# Nanobody substitutions at a helical surface of Alba

The binder covers a largely helical surface of the DNA/RNA-binding protein Alba from Nitrososphaerota, where a patch of hydrophobic side chains adjoins a stretch carrying both acidic and basic residues. All structures and effects on binding described here are a prediction model's plausible estimates, and none has been measured.

Target sequence: MTSENSNKSNITEERNIIFIGTKPIMSYVSATLTQLSTRPSITIKARGKRITQAVDVSQMIVKRMDTVGYVISDVRISSDSLTSQDGKQRNVSNMEIDITKE

Starting nanobody sequence: QVQLVESGGGLVQAGGSLRLSCAASGSTFPMDNMGWYRQAPGKQREVVATSIFGIFIYYADSVKGRFTISRDNDKNTVDLQMNNLKPEDTADYYCRAERDTSLFDFEYYWGQGTQVTVSS

In silico complex, binder last:
């Protein structure tokens, strides 16, 4: 219950993630490249129909970064159960894609 | 059609400096990526420095702190300022440029190379 545990969680994990939303695809490419300029890795996350865009972003980056040693190092898929506004539970697919310098 | 014209190579003593320049002609808009590679005798070509989408700048560990890449999008050029040169920097230096043709495809171009020789 000390502040030390919350500080560790907030400092490292949340800053290495790009969550794919409704912006143009090049906005996510730019954000990911900006993070990789100061970090050895980044995780791209997406849900539902945004998963295709996460794959597209990751492929654009890796095709350009391959010559400098960046690769897709892991892909994780899962499903969440969410409650919609109408009160029904619905499953939504999740994807996480890690890009790492080797 | 795109052509890369390189300049600035030559002979320099260790500790000296050179500036390489590369201009992309035949394009109506800036290249998406531009960078420098080198190949020493008996070795494979390696990346020295590159600018990807003008956002990500990469330097090989062996040149970090000594070399600086810079771009001028109006002139469609990329320069490599090489300071504190060492004999192991001796190589043919090649310009590479890339232009997107679609979301996932691009064309790439190589220059003819310019020789850099660093004497001790």
């Amino acid at each position: 219950m000390t502040s030390e545990n919350s500080n560790k969680s907030n400092i490292t994990e949340e800053r290495n993630i790009i969550f794919i939303g409704t912006k143009p695809i090049m906005s996510y490419v730019s954000a990911t490249l900006t993070q990789l300029s100061t970090r050895p890795s980044i995780t791209i996350k997406a849900r539902g129909k945004r998963i295709t865009q996460a794959v597209d972003v990751s492929q654009m980056i890796v095709k350009r970064m391959d010559t400098v040693g960046y690769v897709i190092s892991d892909v994780r898929i899962s499903s969440d159960s969410l409650t919609s506004q109408d009160g029904k539970q619905r499953n939504v697919s999740n994807m996480e894609i890690d890009i790492t310098k080797e | 059609q795109v052509q890369l014209v390189e300049s600035g190579g030559g002979l320099v003593q260790a500790g000296g400096s050179l500036r390489l320049s590369c201009a992309a002609s035949g394009s109506t808009f800036p290249m998406d990526n531009m960078g420098w590679y080198r190949q020493a005798p008996g070795k494979q070509r390696e990346v020295v420095a590159t600018s990807i989408f003008g956002i990500f700048i990469y330097y090989a560990d062996s040149v970090k702190g000594r070399f600086t890449i810079s771009r001028d999008n109006d002139k469609n050029t990329v320069d490599l300022q090489m300071n504190n040169l060492k004999p192991e920097d001796t190589a043919d230096y090649y310009c590479r440029a890339e232009r997107d043709t679609s979301l996932f495809d691009f064309e790439y171009y190589w220059g003819q190379g310019t020789q850099v020789t660093v004497s001790s």

Numbering runs sequentially along each chain and follows no antibody scheme. In the starting design, I52, F53, I55, F56 and Y58 of the binder's CDR2 loop cover the patch around target M26, L33, M65 and V68. In CDR3, L103 and F104 lie against target M60, while E98 and D100 form salt bridges with target R64.

## 1. F56I

The substitution F56I scores far below the starting design in the prediction. In CDR2, F56 rests against target L33, L36, S37, M65 and Y70, whereas the mutant cannot be placed reliably on the target. Isoleucine is also hydrophobic, but it is smaller and branches near the backbone, so the reach or flat shape of the ring probably matters.

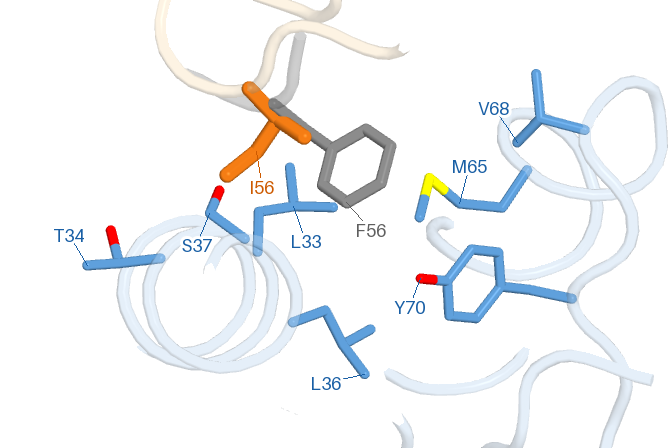
F56I overlaid on the earlier design's pose, with the old side chain in gray, the new one in orange and target residues including L33, L36, M65 and Y70 in blue. Only one of the repeated predictions is pictured each time, with dashes for its possible hydrogen bonds; the discussion ignores those that don't recur across predictions.

## 2. F53Y, E98R, S102G, L103R

With F53Y, E98R, S102G and L103R, predicted binding is greatly improved, and all four are carried forward in the best design so far. In CDR2, Y53 gives up contact with target V29 but adds a hydrogen bond to target R64. In CDR3, R103 keeps the leucine's contacts with target I25 and M60 and adds a salt bridge to target D56. The backbones of binder G102 and R103 also hydrogen-bond to R64.

E98R exchanges a salt bridge with target R64 for packing and a hydrogen bond to its backbone, bringing two positive charges close together. This mutant alone cannot show which substitutions help.

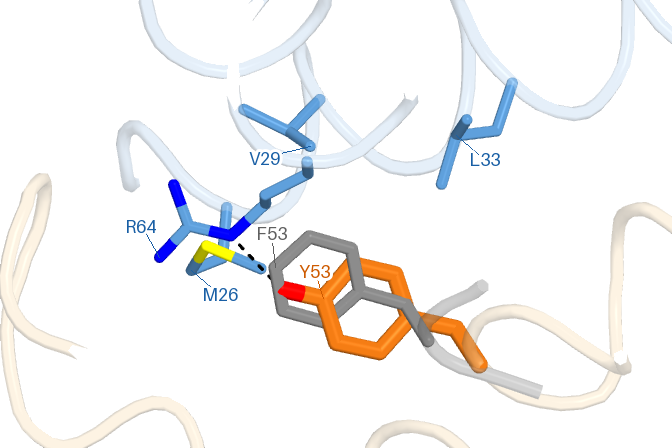
F53Y beside target M26, V29, L33 and R64.

## 3. F56A

F56A is strongly disfavored by the calculation relative to the best design so far. Alanine removes the ring that lies against target L36, S37, M65, V68 and Y70, and no dependable binding arrangement remains. Together with F56I, this suggests that a large aromatic side chain here anchors CDR2.

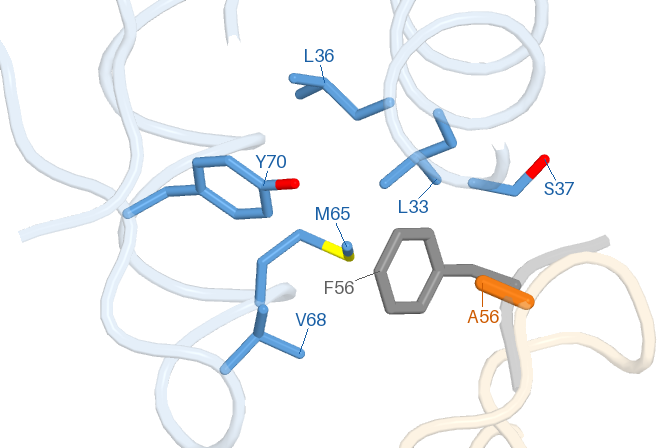
F56A among target L33, L36, S37, M65, V68 and Y70.

## 4. R103P

The R103P mutant comes out far behind in the prediction. Proline retains the backbone hydrogen bond to target R64, but loses the packing against target I25 and M60 and the salt bridge to target D56. Binder Y53 also leaves target M26. The backbone bond appears insufficient without the long side chain, and proline may additionally restrict the shape of CDR3.

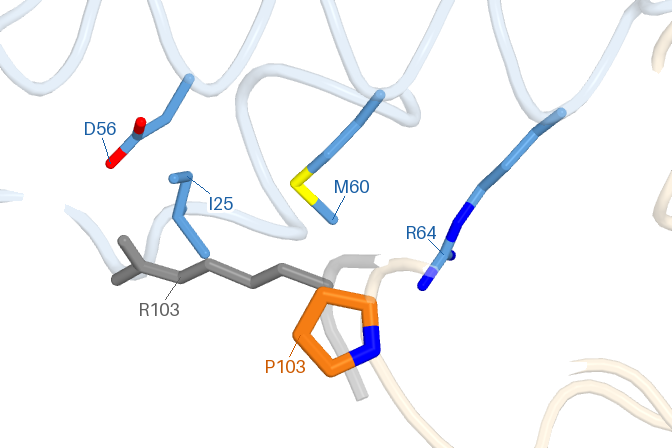
R103P near target I25, D56, M60 and R64.

## 5. N33S, Y53R, I55L, D100T

Combining N33S, Y53R, I55L and D100T sharply reduces predicted binding. Before the change, N33 in CDR1 only grazes target R64, Y53 and I55 cover target L33 and its neighbors, and D100 pairs with the charge of R64. The mutant's placement is uncertain. Removing an acid and adding an arginine near R64 could be electrostatically costly, although neither change is tested alone.

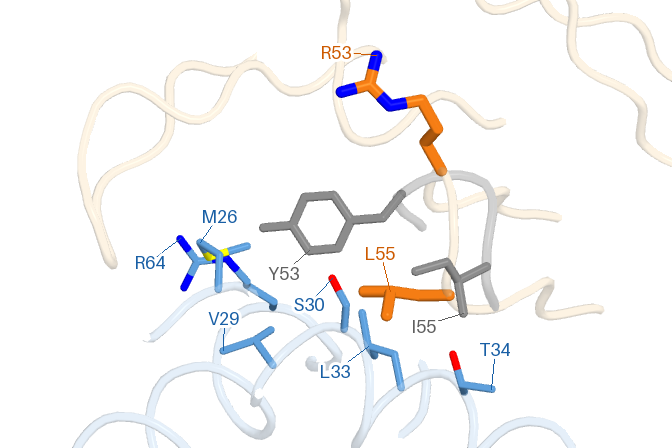
I55L and Y53R overlaid on the earlier design's pose, with target M26, S30, L33, T34 and R64.

## 6. T50V, I55V, F56V, F106S

The mutant carrying T50V, I55V, F56V and F106S scores far below the best design so far and yields no reliable modelled complex. Binder T50 has only marginal contact with target T67. The other substitutions shrink side chains that cover the hydrophobic patch or, for F106, target K63 and R64. Given the earlier results at binder position 56, losing that ring could be enough to explain the drop.

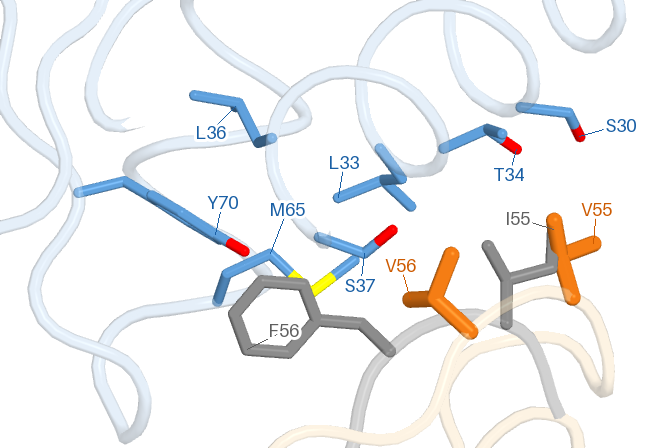
F56V and I55V beside target S30, L33, T34, L36, M65 and Y70.

## 7. Y53L

Y53L leaves predicted binding essentially unchanged, and Y53 is retained. Leucine touches target L33 but lacks the tyrosine's contacts with target M26 and R64, and binder G102 loses its backbone hydrogen bond. Meanwhile, binder I52, F56 and F104 gain contacts with target R64, L33 and D56, respectively. These gains may offset the losses, and neither the ring nor the hydroxyl of Y53 seems essential.

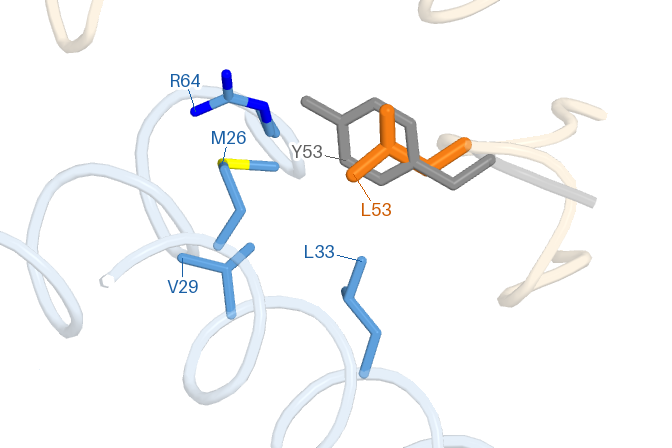
Y53L next to target M26, V29, L33 and R64.

## 8. I55V, Y58W, D100H, R103T

Together, I55V, Y58W, D100H and R103T are heavily disfavored by the calculation. The CDR2 substitutions alter side chains lying on target L33 and V68. Those in CDR3 remove the charged groups that pair binder D100 with target R64 and binder R103 with target D56. Losing both salt bridges is a plausible cause, but the mutant's position is too uncertain for its contacts to be read.

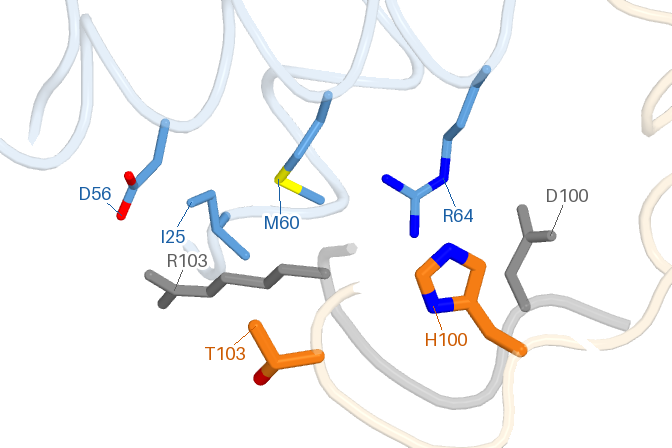
R103T and D100H overlaid on the earlier design's pose, with target I25, D56, M60 and R64.

## 9. I55L, F56Y, Y58W, R103Y

With I55L, F56Y, Y58W and R103Y, the design comes out behind in the prediction. Binder Y56 preserves the ring's contacts and adds a hydrogen bond to target Y70, while W58 reaches target T67 as well as V68. However, L55 loses target L33 and T34, and Y103 lies against target D56 without forming a salt bridge. These losses may outweigh the added contacts.

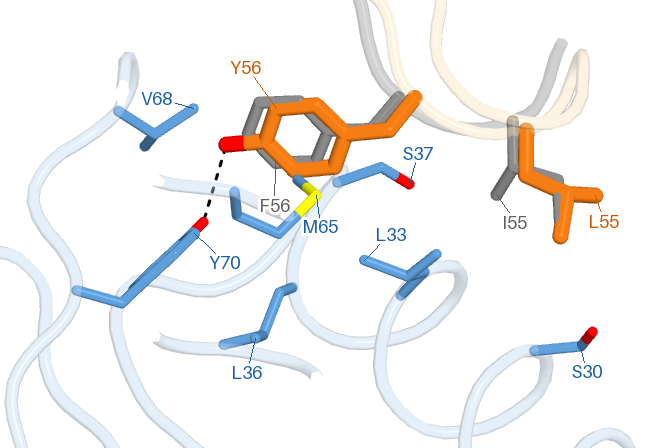
F56Y and I55L among target S30, L33, L36, M65, V68 and Y70.

## 10. Y58I, D100W, G102D, F106W

After Y58I, D100W, G102D and F106W, predicted binding is greatly reduced, and no convincing complex emerges. In the best design so far, Y58 touches target V68, while D100, G102 and F106 all engage target R64. Two tryptophans and a side chain in place of glycine could crowd this arginine, and the original salt bridge from D100 can no longer form.

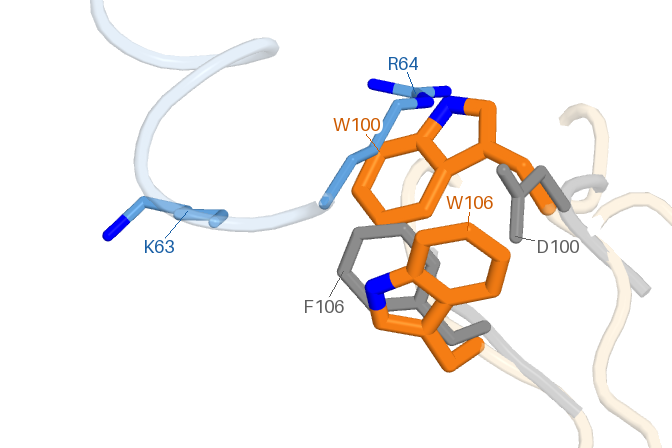
F106W and D100W overlaid on the earlier design's pose, with target K63 and R64.

## 11. R103L

R103L, which restores the starting residue, is disfavored by the calculation. Leucine keeps contact with target M60 and the backbone hydrogen bond to target R64, but loses target I25 and the salt bridge to D56. Elsewhere, binder F56 gains target L33 and binder F106 loses target K63. This reversion isolates a benefit of R103, probably because arginine offers both a nonpolar stem for packing and a charged tip for the aspartate.

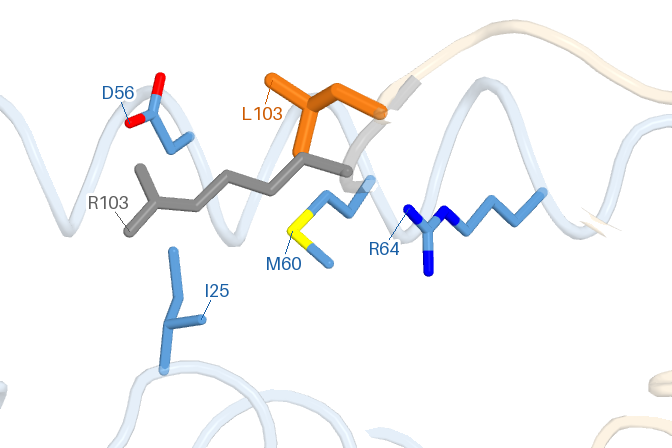
R103L beside target I25, D56, M60 and R64.

## 12. Y53W

Y53W falls far behind the best design so far in the prediction. Tryptophan keeps the contacts with target M26, L33 and R64 and adds V29, but makes no hydrogen bond to R64. Leucine also lacks that bond at no apparent cost, so the contacts do not explain the result. The larger ring may simply be hard to accommodate.

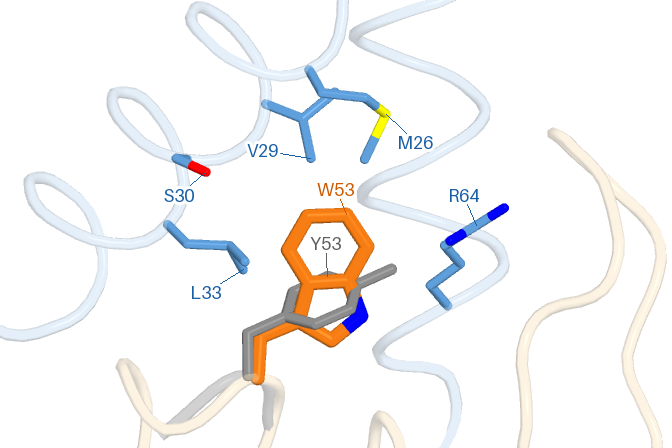
Y53W among target M26, V29, S30, L33 and R64.

## 13. I52L, Y58F, G102D, R103H

The combination of I52L, Y58F, G102D and R103H is strongly disfavored by the calculation. Binder L52 still meets target M65, and F58 and T50 gain contact with target T67. In CDR3, D102 and H103 lack the backbone hydrogen bonds to target R64, and H103 retains only target M60. Binder Y53 and I55 also lose contacts. A looser hold on target D56 and R64 is a likely contributor.

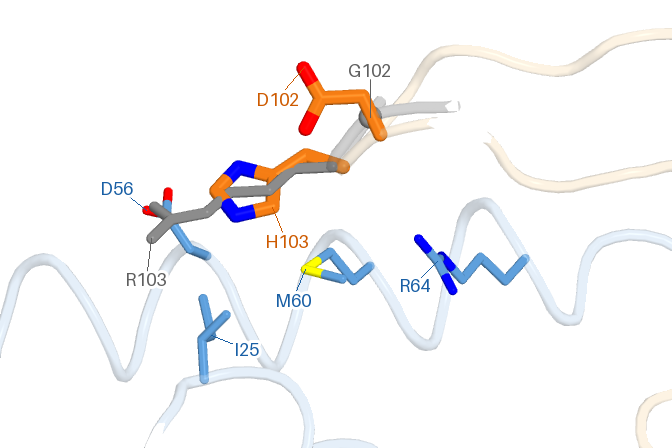
R103H and G102D near target I25, D56, M60 and R64.

## 14. F106L

F106L is favored by the calculation and is carried forward in the best design so far. Like phenylalanine, leucine at this CDR3 position lies against target K63 and R64. Binder I52, F56 and F104 gain contacts with target R64, L33 and D56, respectively, while R98 and G102 lose hydrogen bonds to R64. The smaller side chain may let the loops settle more closely. The same gains accompany Y53L without benefit, however, so they are at most a partial explanation.

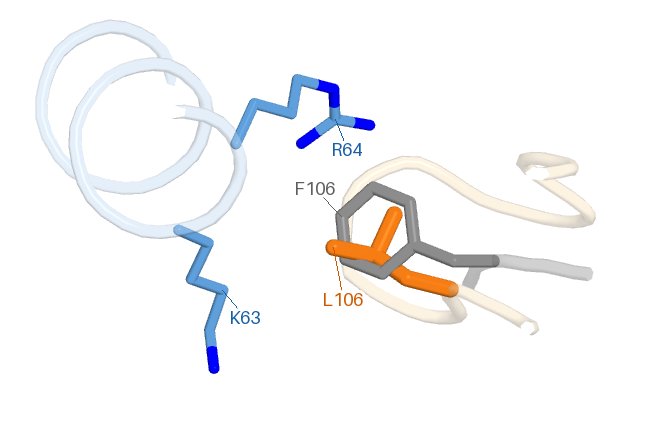
F106L beside target K63 and R64.

## 15. Y53L, G102S, R103P, L106F

Introducing Y53L, G102S, R103P and L106F puts predicted binding far below that of the updated best design so far. Binder L53 loses target M26 and the hydrogen bond to target R64, which S102, like glycine, hardly contacts. P103 keeps only target M60, F106 makes no lasting contact, and F104 leaves target Q59 and K63. Although binder Y108 gains a hydrogen bond to target D66, much of CDR3 appears to disengage, consistent with the cost of R103P alone.

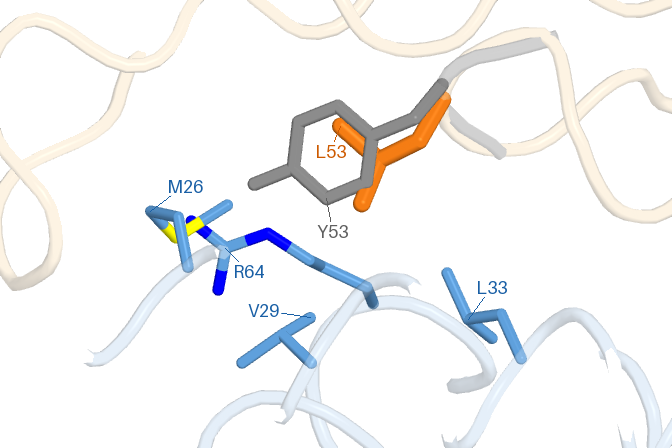
Y53L with target M26, V29, L33 and R64.

## 16. I55K, F56A, G102V, F104Y

The I55K, F56A, G102V and F104Y mutant comes out far behind in the prediction, with no well-defined position on the target. F56A is already very costly alone in an earlier background. I55K also introduces a charge where isoleucine covers target S30, L33 and T34. Any effects of V102 near target R64, or of Y104 near target M60, cannot be separated from these.

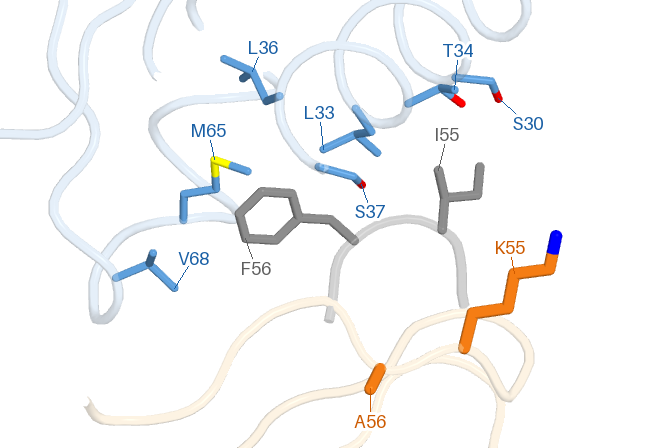
F56A and I55K overlaid on the earlier design's pose, with target S30, L33, T34, L36, M65 and V68.

## 17. Y53W, I55V, F56Y, D100E

With Y53W, I55V, F56Y and D100E, predicted binding is greatly reduced. Binder E100 preserves the salt bridge to target R64, and Y56 hydrogen-bonds to target Y70 but leaves L33. W53 loses contact with target R64, V55 loses target S30 and T34, and the salt bridge between binder R96 and target D66 disappears. Each substitution is chemically conservative, but Y53W is costly alone and may account for much of the loss.

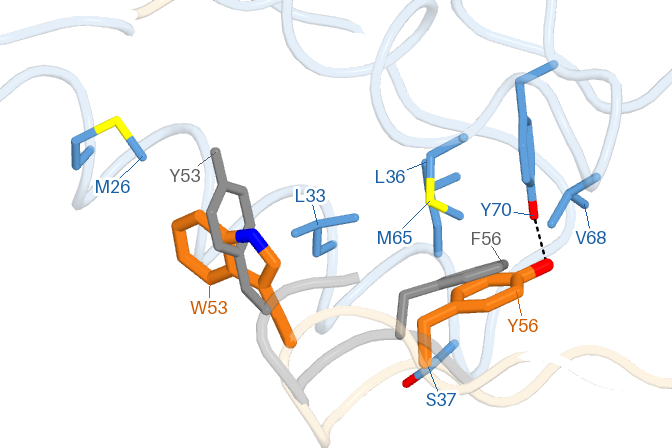
F56Y and Y53W among target M26, L33, L36, M65, V68 and Y70.

## The final design and what the target wants

The best design overall is mutant 14, which carries F53Y, E98R, S102G, L103R and F106L. Its interface is modelled with confidence, and its predicted binding is far better than that of the start.

Final sequence: QVQLVESGGGLVQAGGSLRLSCAASGSTFPMDNMGWYRQAPGKQREVVATSIYGIFIYYADSVKGRFTISRDNDKNTVDLQMNNLKPEDTADYYCRARRDTGRFDLEYYWGQGTQVTVSS

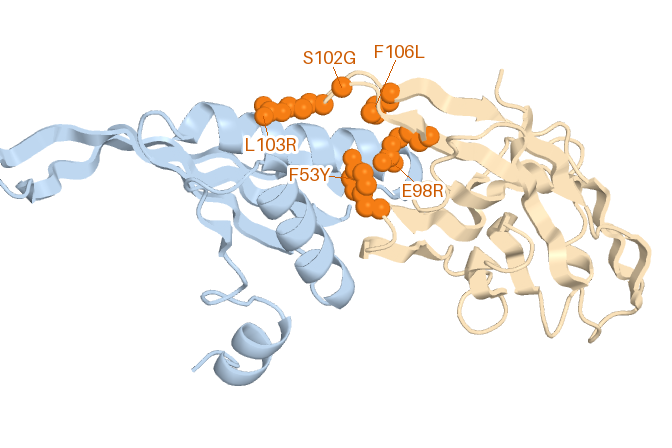
The whole final complex, with the target in pale blue, the binder in pale orange and side chains that differ from the start as orange spheres.

On the hydrophobic patch, the predictions favor phenylalanine at binder position 56, set against target L33, L36, M65, V68 and Y70. Binder I52, I55 and Y58 extend this coverage, although none is varied alone. Position 53 accepts tyrosine or leucine about equally.

In CDR3, the predictions favor arginine at 103, where it can lie along target I25 and M60 and pair with D56, and leucine over phenylalanine at 106. The final model also pairs binder D100 with target R64 and binder R96 with target D66. Binder F104 rests on the helix around target M60, and framework Y37 and V47 meet target T67. The separate value of these contacts, and of R98 and G102, is untested.

The calculation most clearly disfavors a smaller aliphatic residue at binder position 56, tryptophan at 53, and proline or, less severely, leucine at 103. It appears to reward close hydrophobic fit combined with complementary charge, and an extra hydrogen bond or a larger ring does not reliably make up for losing either.